Client: The target is a 4-oxalocrotonate tautomerase-like domain-containing protein, possibly one domain of a longer chain. The binder is an antibody Fv, a VH paired with a VL.
Target sequence: MPMLDAYIPAGALAADVERSLISELTELLLRHEGADPTDERARAIAWVFLHRPAEVFVAGEITDQPRYRFVASVPEGQFTDARRAALVADVTSAVLRAENGAYPADPNRVWVFTNEIPDGTWGGAGRINTLADIVGYVTGDPDVGRAYAEKTLSARRAVPA
Starting VH and VL: VH: EVQLVESGGGLVQPGGSLRLSCAASGFTVNDYTIHWVRQAPGKGLEWVAYITIDLGVTSYADSVKGRFTISADTSKNTAYLQMNSLRAEDTAVYYCARQGGLFYPYLLYWGQGTLVTVSS VL: DIQMTQSPSSLSASVGDRVTITCRASQSILNYLAWYQQKPGKAPKLLIYSASYLQSGVPSRFSGSRSGTDFTLTISSLQPEDFATYYCQQYFTPPWTFGQGTKVEIK

Predicted complex (target, then binder):
Amino acid sequence: MPMLDAYIPAGALAADVERSLISELTELLLRHEGADPTDERARAIAWVFLHRPAEVFVAGEITDQPRYRFVASVPEGQFTDARRAALVADVTSAVLRAENGAYPADPNRVWVFTNEIPDGTWGGAGRINTLADIVGYVTGDPDVGRAYAEKTLSARRAVPA
Amino acid sequence: EVQLVESGGGLVQPGGSLRLSCAASGFTVNDYTIHWVRQAPGKGLEWVAYITIDLGVTSYADSVKGRFTISADTSKNTAYLQMNSLRAEDTAVYYCARQGGLFYPYLLYWGQGTLVTVSS
Amino acid sequence: DIQMTQSPSSLSASVGDRVTITCRASQSILNYLAWYQQKPGKAPKLLIYSASYLQSGVPSRFSGSRSGTDFTLTISSLQPEDFATYYCQQYFTPPWTFGQGTKVEIK
Repeated sequence: MPMLDAYIPAGALAADVERSLISELTELLLRHEGADPTDERARAIAWVFLHRPAEVFVAGEITDQPRYRFVASVPEGQFTDARRAALVADVTSAVLRAENGAYPADPNRVWVFTNEIPDGTWGGAGRINTLADIVGYVTGDPDVGRAYAEKTLSARRAVPA
Repeated sequence: EVQLVESGGGLVQPGGSLRLSCAASGFTVNDYTIHWVRQAPGKGLEWVAYITIDLGVTSYADSVKGRFTISADTSKNTAYLQMNSLRAEDTAVYYCARQGGLFYPYLLYWGQGTLVTVSS
Repeated sequence: DIQMTQSPSSLSASVGDRVTITCRASQSILNYLAWYQQKPGKAPKLLIYSASYLQSGVPSRFSGSRSGTDFTLTISSLQPEDFATYYCQQYFTPPWTFGQGTKVEIK
């Protein structure tokens, strides 16, 4: 059940290119939380919200080159350090490709946040959806969902700070 | 390279027992779901069971539930199918197969199979 | 249990022909449908997953499609190495179930 808030300034990308980018970002989000990007149940609960910042200020000044902000939200336990790094790299690369040379290819113009939503705090369809619920839904096996969540969340608490 | 090698097939009388092995190489079985799929001579494929080894979750076809037990020994990187109370209709080539991953449940890698014949 | 009904049970075709095999699910399975190829004396081989996605290394003459609960495997130009039996399989929910198979023979 991944969600992405995509902040893309109006006019930074051509409309058809932007739609293709959003499709690619959906697949990246699914892949880097460990889901199969072709899985129809997983895709149905992968949402991208496209936002248009009215203006973007850099060093207190209006900028003439687009700045992009992406905020990923996944259930607790779905990101590892490796998955976070790969998602950040792949999103940055996808955005710069979508610019198609309209601006100097500068990865500093793309920021990506990789958040986890604590288990038991993600509401959808009028109820709380736990990691066990989500994995049971996607795999079609509630026993897999429960066992996966128990093991994944227990391992998080076992890691020293 | 991923490989799966079945063994333990043979001739057995009705009511007998047999244990099949699925020895894996090129991956750690504990990280995956292993299936058994059988094919009676001249017939189609029939799913038998799976085990998601790391999670300890098993599932069985109704035709084998209560008679067959799927298990694994992670120290030997091997999955097993214990078959009890065998019947003539259990005669088949038994394949083990691995999913692409927990969230990739299609059967990506297959062994070459081992023949089980249940005959009086 | 979800029943998978394949048709035809067998067919004969010439090299270069377009071949179509269909598979119907007894209920909605979304896109949780795989196609396998099995040659005599060999293990099955995955061709298509998620109804329409081509497995790596599978020739582009193979394609899969879905309309509701009806699924189609198409071979756009049959080759001699495509002589095999083809199975569909649902993986929407346990128990996993296969179609009965379609044997493709070359005339």
Which part of the target does this antibody cover?

Consultant: It covers a patch built from helices and a neighbouring loop, with residues numbered straight along each chain as shown. One side is a charged stretch of the target running from G34 to R41, with D36, D39 and E40 acidic and R41 basic. The other side is greasier: the target's V135, V138, V144, A147 and Y148, with D141, D143 and K151 around them. Structures and verdicts alike are computed, not measured: each call on binding rests on how well a predicted interface scores.

Client: How does the starting design sit on that patch?

Consultant: In the model, VH takes the greasy side. VH L55, V57, L102 and F103 rest against the target's helices, VH D54 forms a salt bridge with the target's K151, and VH Y104 reaches the loop at A35 and D36. VL takes the charged side. VL N31, Y32, Y49, S50 and Y53 gather around the target's T38, D39, E40 and R41, while VL F92 lies on R41.

Client: The first step pairs two VL substitutions, Y49D and S50R, where the chain faces the target's T38. What happens?

Consultant: With Y49D and S50R together, the design is less likely to bind, by the model, so the start remains the running best. VL Y49 rests its ring on the target's T38, and D49 has no steady contact at all. VL R50 keeps the hydrogen bond S50 makes to T38 but not the packing. Nearby, the N31 side chain loses its hydrogen bonds to the backbone of T38 and E40, and Y53 comes away from T38. A likely reason is the loss of aromatic surface over T38, though the pair can't be split.

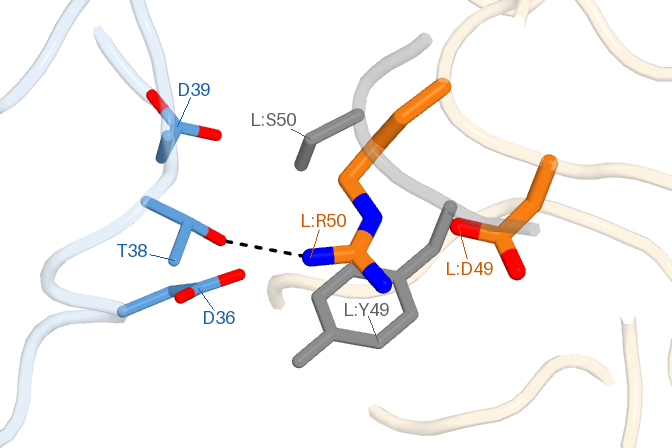
VL Y49D and S50R, drawn with the target's D36, T38 and D39; the old side chains are gray, the new ones orange and the target's residues blue. Here and below, any dashes link polar atoms that lie close in one sampled model; the text goes by what most predictions agree on, which may be fewer bonds.

Client: The next step keeps VL S50 but changes two other positions, N31Y and Y49R. Arginine should like those acidic residues, shouldn't it?

Consultant: It does find one, yet N31Y with Y49R is less likely to bind than the running best, by the model, and neither is kept. VL R49 gains a salt bridge with the target's D36 and a hydrogen bond to T38. Against that, the N31 side chain bonds to the backbone of T38 and E40, and Y31 keeps only its own backbone's hydrogen bond to E40 and some packing there. VL S50 also loses its contacts with T38. Perhaps the polar contacts given up outweigh the new charge pair, but the step doesn't show which substitution does the harm.

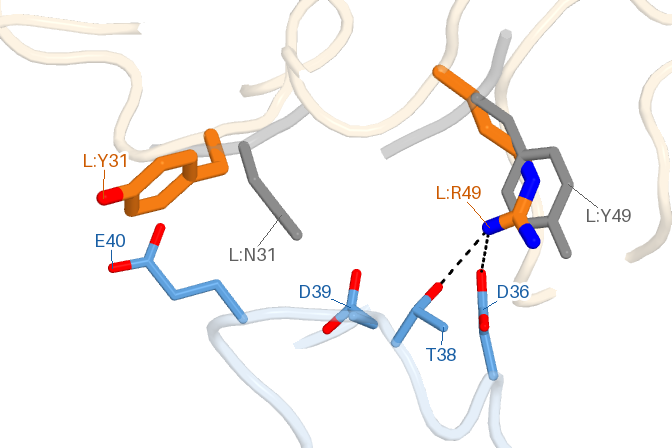
VL N31Y and Y49R, drawn with the target's D36, T38, D39 and E40.

Client: Now a single substitution in the third CDR of VH, Y106R, again near the target's D36.

Consultant: Y106R is more likely to bind, by the model, and becomes part of the running best. VH Y106 only grazes the target's D36, whereas R106 forms a salt bridge with it. Opposite charges meeting is the plain inference, and because nothing else changes, the gain belongs to this substitution.

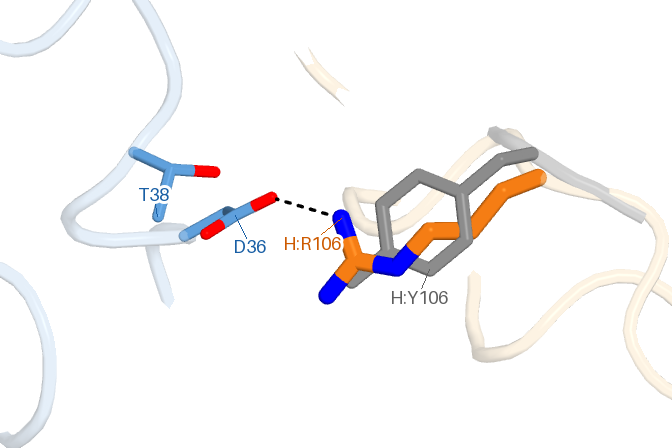
VH Y106R, drawn with the target's D36 and T38.

Client: With VH R106 in place, what does VL F92Y do over the target's R41?

Consultant: Very little: F92Y leaves the design about as likely to bind, by the model, and F92 stays. Both residues lie against the target's R41, and both make a hydrogen bond to it through their own backbone. The two rings are alike in size, and tyrosine's extra hydroxyl picks up no listed contact, which probably explains the tie.

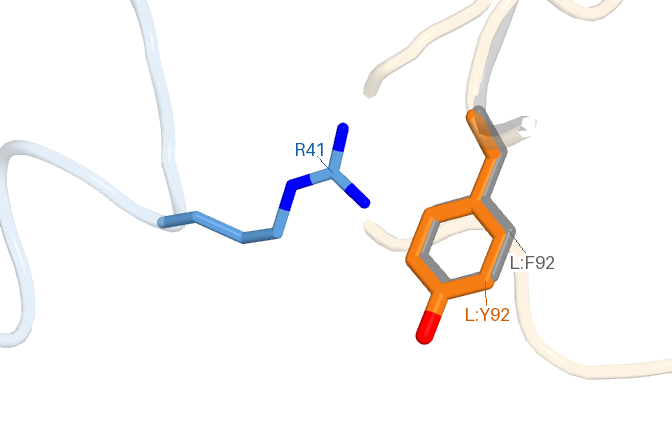
VL F92Y, drawn with the target's R41.

Client: The next step returns VH R106 to tyrosine, R106Y, and adds VL Y32D, between the target's D39 and R41.

Consultant: R106Y plus Y32D is less likely to bind than the running best, by the model, so VH R106 and VL Y32 both stay. VH Y106 goes back to grazing the target's D36, without the salt bridge. VL Y32 packs against D39 and R41 and hydrogen-bonds to both; D32 gains a salt bridge with R41 but puts a negative charge close to D39. Losing one charge pair and adding a repulsion would fit the result, though the two effects aren't separated here.

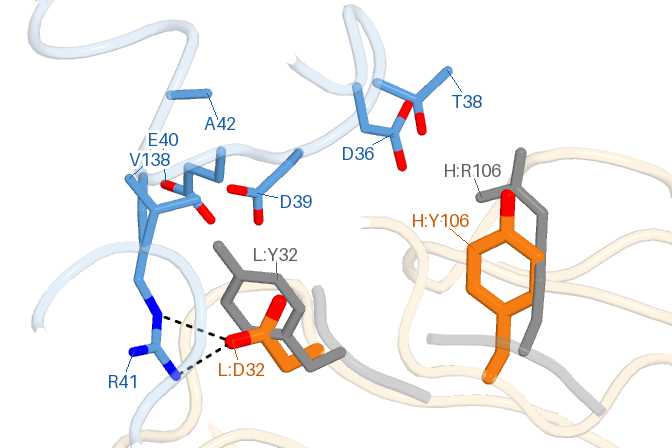
VH R106Y and VL Y32D, drawn with target residues including D36, D39, E40 and R41.

Client: At the same VL position, try the uncharged relative of aspartate: Y32N, with VH R106 kept.

Consultant: Y32N is more likely to bind, by the model, and joins VH R106 in the running best. VL N32 keeps the hydrogen bonds to the target's D39 and R41 but loses the ring's packing and the bond to R41's backbone. Elsewhere, the VL S50 side chain gains a hydrogen bond to the backbone of T38. On contacts alone this is close to an even trade, so they don't fully explain the gain; a smaller, uncharged side chain may simply fit better here.

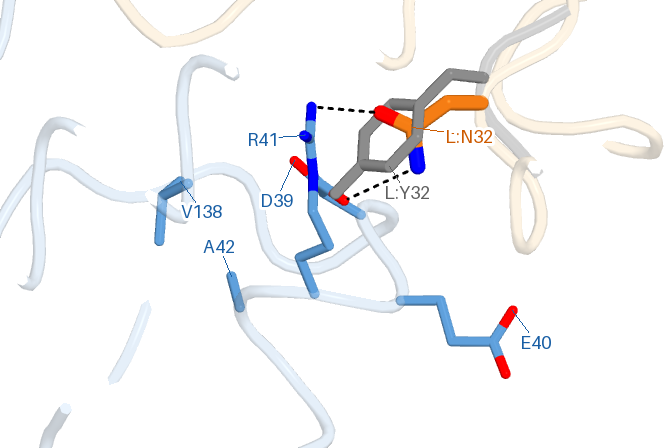
VL Y32N, drawn with target residues including D39, E40 and R41.

Client: Does VL F92Y behave differently now that N32 is its neighbour?

Consultant: No, F92Y is again level with the running best, by the model, and F92 stays. The ring still rests on the target's R41 and the backbone hydrogen bond is still there. As before, the added hydroxyl finds nothing new to hold.

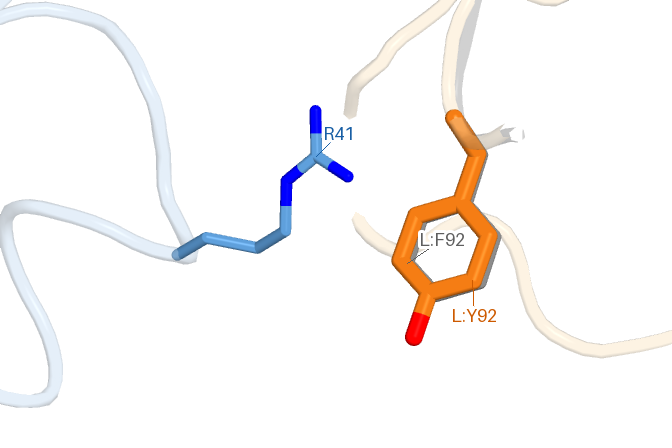
VL F92Y on the design carrying VL N32, drawn with the target's R41.

Client: Over to VH, where D54 pairs with the target's K151. What about D54Y, which gives up that charge?

Consultant: D54Y comes out about as likely to bind, by the model, and D54 is kept. VH D54 holds K151 with a salt bridge and some packing. Y54 loses the salt bridge, keeps the packing and adds a hydrogen bond from its own backbone to K151. The new bond and the larger side chain may make up for the missing charge.

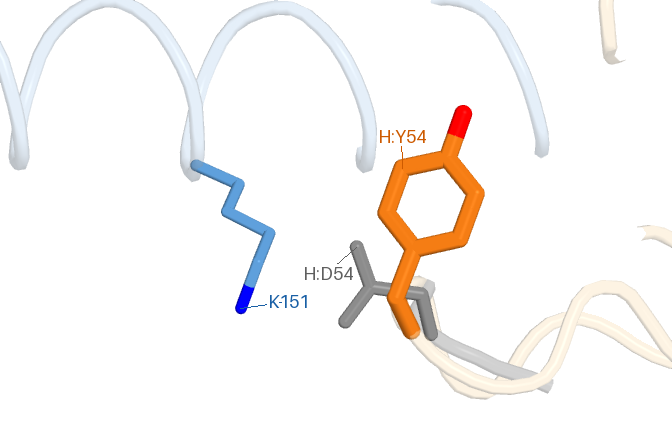
VH D54Y, drawn with the target's K151.

Client: And D54G, which removes the side chain altogether?

Consultant: D54G, too, leaves predicted binding essentially unchanged, and D54 remains. VH G54 keeps only a backbone hydrogen bond to the target's K151, with no salt bridge and no packing, while VH F103 gains packing on V138. The salt bridge seems to add little at this spot, perhaps because the backbone can reach K151 by itself.

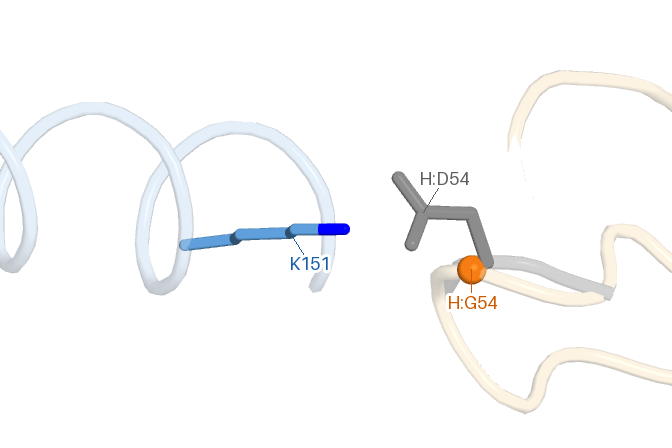
VH D54G, drawn with the target's K151.

Client: The next step joins the two chains: VH P105K, where proline has no steady contact, and VL N32S.

Consultant: P105K with N32S is neither more nor less likely to bind, by the model, so VH P105 and VL N32 stay. VH K105 packs against the target's T139 and its side chain hydrogen-bonds to the backbone of V138, but it also brings a positive charge close to R41. VL S32 merely brushes D39 and R41, where N32 hydrogen-bonds to both. VH Y104 gains packing on A35 while VH L102 loses V144. Gains and losses may cancel, and the pair hides what each substitution does alone.

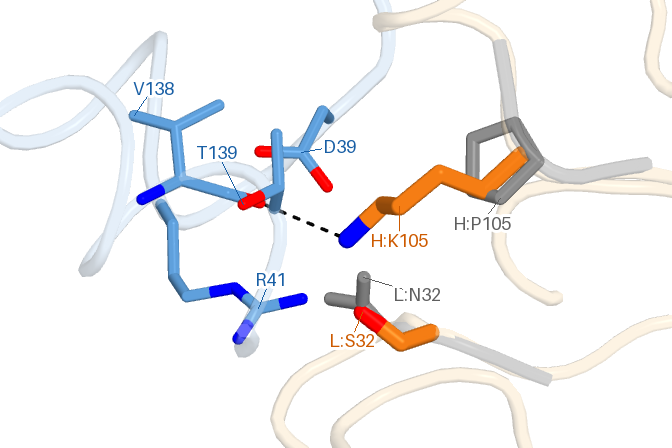
VH P105K and VL N32S, drawn with the target's D39, R41, V138 and T139.

Client: What if VL position 32 gives up polarity entirely, with N32L?

Consultant: N32L matches the running best, by the model, and N32 stays. VL L32 trades the hydrogen bonds to the target's D39 and R41 for packing against the same two residues, and VH Y104 picks up packing on A35. That suggests the hydrogen bonds aren't essential, and that a modest, uncharged side chain is enough here.

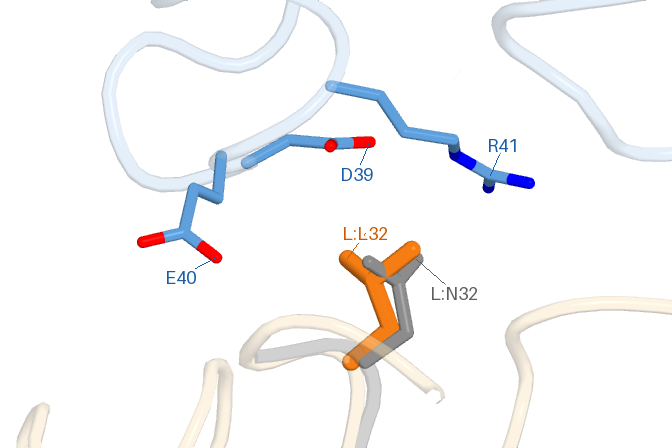
VL N32L, drawn with the target's D39, E40 and R41.

Client: VL Y53 rests on the target's T38. Does Y53T lose anything by shrinking it?

Consultant: Nothing that shows: Y53T is about as likely to bind, by the model, and Y53 is retained. VL T53 still packs on the target's T38, and VH Y104 gains packing on A35. The smaller side chain evidently still reaches, so a full ring doesn't seem necessary at this position.

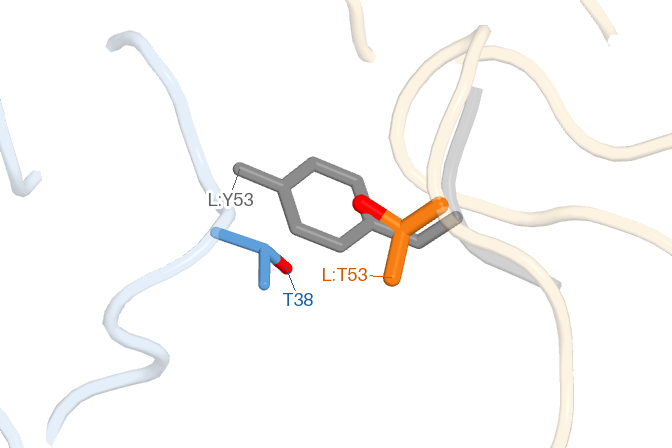
VL Y53T, drawn with the target's T38.

Client: VH Y104 keeps appearing in these answers. What does Y104H do?

Consultant: Y104H makes no real difference to predicted binding, and Y104 stays. The VH Y104 side chain hydrogen-bonds to the backbone of the target's A35 and packs on D36; H104 keeps only the packing. Histidine is still a flat aromatic ring, which may be why losing one hydrogen bond costs so little.

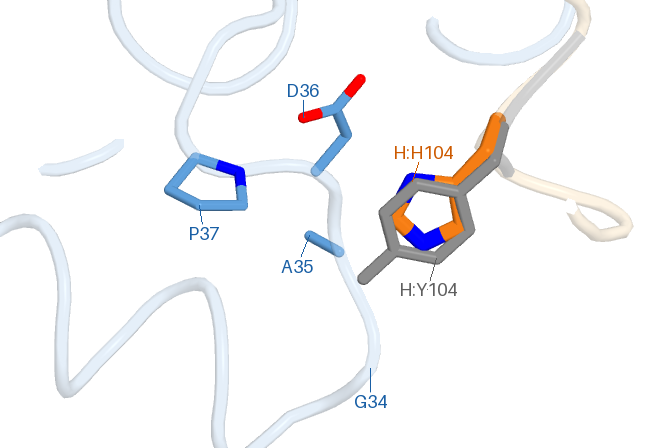
VH Y104H, drawn with the target's G34, A35, D36 and P37.

Client: Another pair across the chains: VH P105L and VL Y91L, near the target's T139 and R41.

Consultant: P105L with Y91L is more likely to bind, by the model, and both enter the running best. VH L105 packs on the target's T139, where P105 has no steady contact. VL Y91 just skims R41, while L91 makes a hydrogen bond to it through its backbone. VH F103 also gains V138, though VH L102 loses V144 and VL S50 loses its bond to the backbone of T38. Extra greasy contact from VH L105 may help, but the credit belongs to the pair.

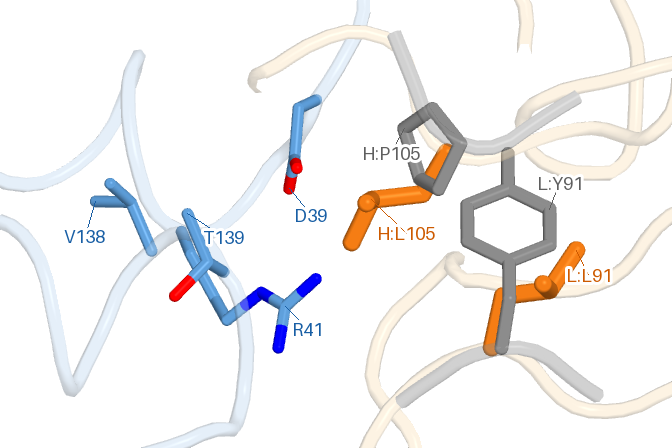
VH P105L and VL Y91L, drawn with the target's D39, R41, V138 and T139.

Client: Which design is the overall best, and how does it compare with the start?

Consultant: It is this running best, carrying VH P105L and Y106R with VL Y32N and Y91L. By the model it is far more likely to bind than the start, and its predicted interface is a confident one. Whether it binds in reality is unknown.
Final VH and VL: VH: EVQLVESGGGLVQPGGSLRLSCAASGFTVNDYTIHWVRQAPGKGLEWVAYITIDLGVTSYADSVKGRFTISADTSKNTAYLQMNSLRAEDTAVYYCARQGGLFYLRLLYWGQGTLVTVSS VL: DIQMTQSPSSLSASVGDRVTITCRASQSILNNLAWYQQKPGKAPKLLIYSASYLQSGVPSRFSGSRSGTDFTLTISSLQPEDFATYYCQQLFTPPWTFGQGTKVEIK

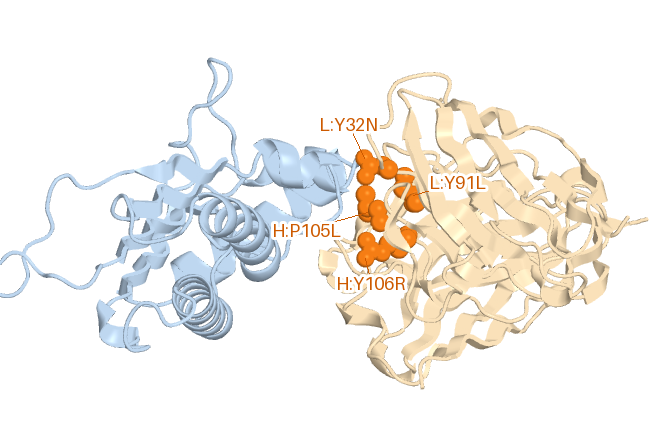
The whole final complex, with the target pale blue, the binder pale orange and the side chains that differ from the start as orange spheres.

Client: So what does this target want from a binder?

Consultant: The predictions most clearly favor a positive side chain at VH 106, facing the target's D36. A positive charge isn't a cure-all, though: VL R49 reaches the same D36 in a step that fares worse, alongside N31Y.

At VL 32, between D39 and R41, they favor a smaller, uncharged residue. Asparagine does better than tyrosine, leucine equals asparagine, and serine holds level in a paired step. Aspartate there is best avoided, with some doubt, since its step also removes VH R106.

Around the target's T38, keeping VL N31, Y49 and S50 looks prudent, because both steps that disturb them fare worse, but always in pairs. VL 53 can be tyrosine or threonine. Over R41, VL 92 accepts either phenylalanine or tyrosine.

Leucine at VH 105 and VL 91 is favored as a pair, with neither proven alone. VH 54 tolerates aspartate, tyrosine or glycine, and VH 104 tolerates tyrosine or histidine, so neither looks like the place to seek gains.

Finally, VH L55, V57, L102 and F103 cover the target's greasy helices in the model. No step changes them, so keeping them hydrophobic is sensible chemistry rather than a tested lesson.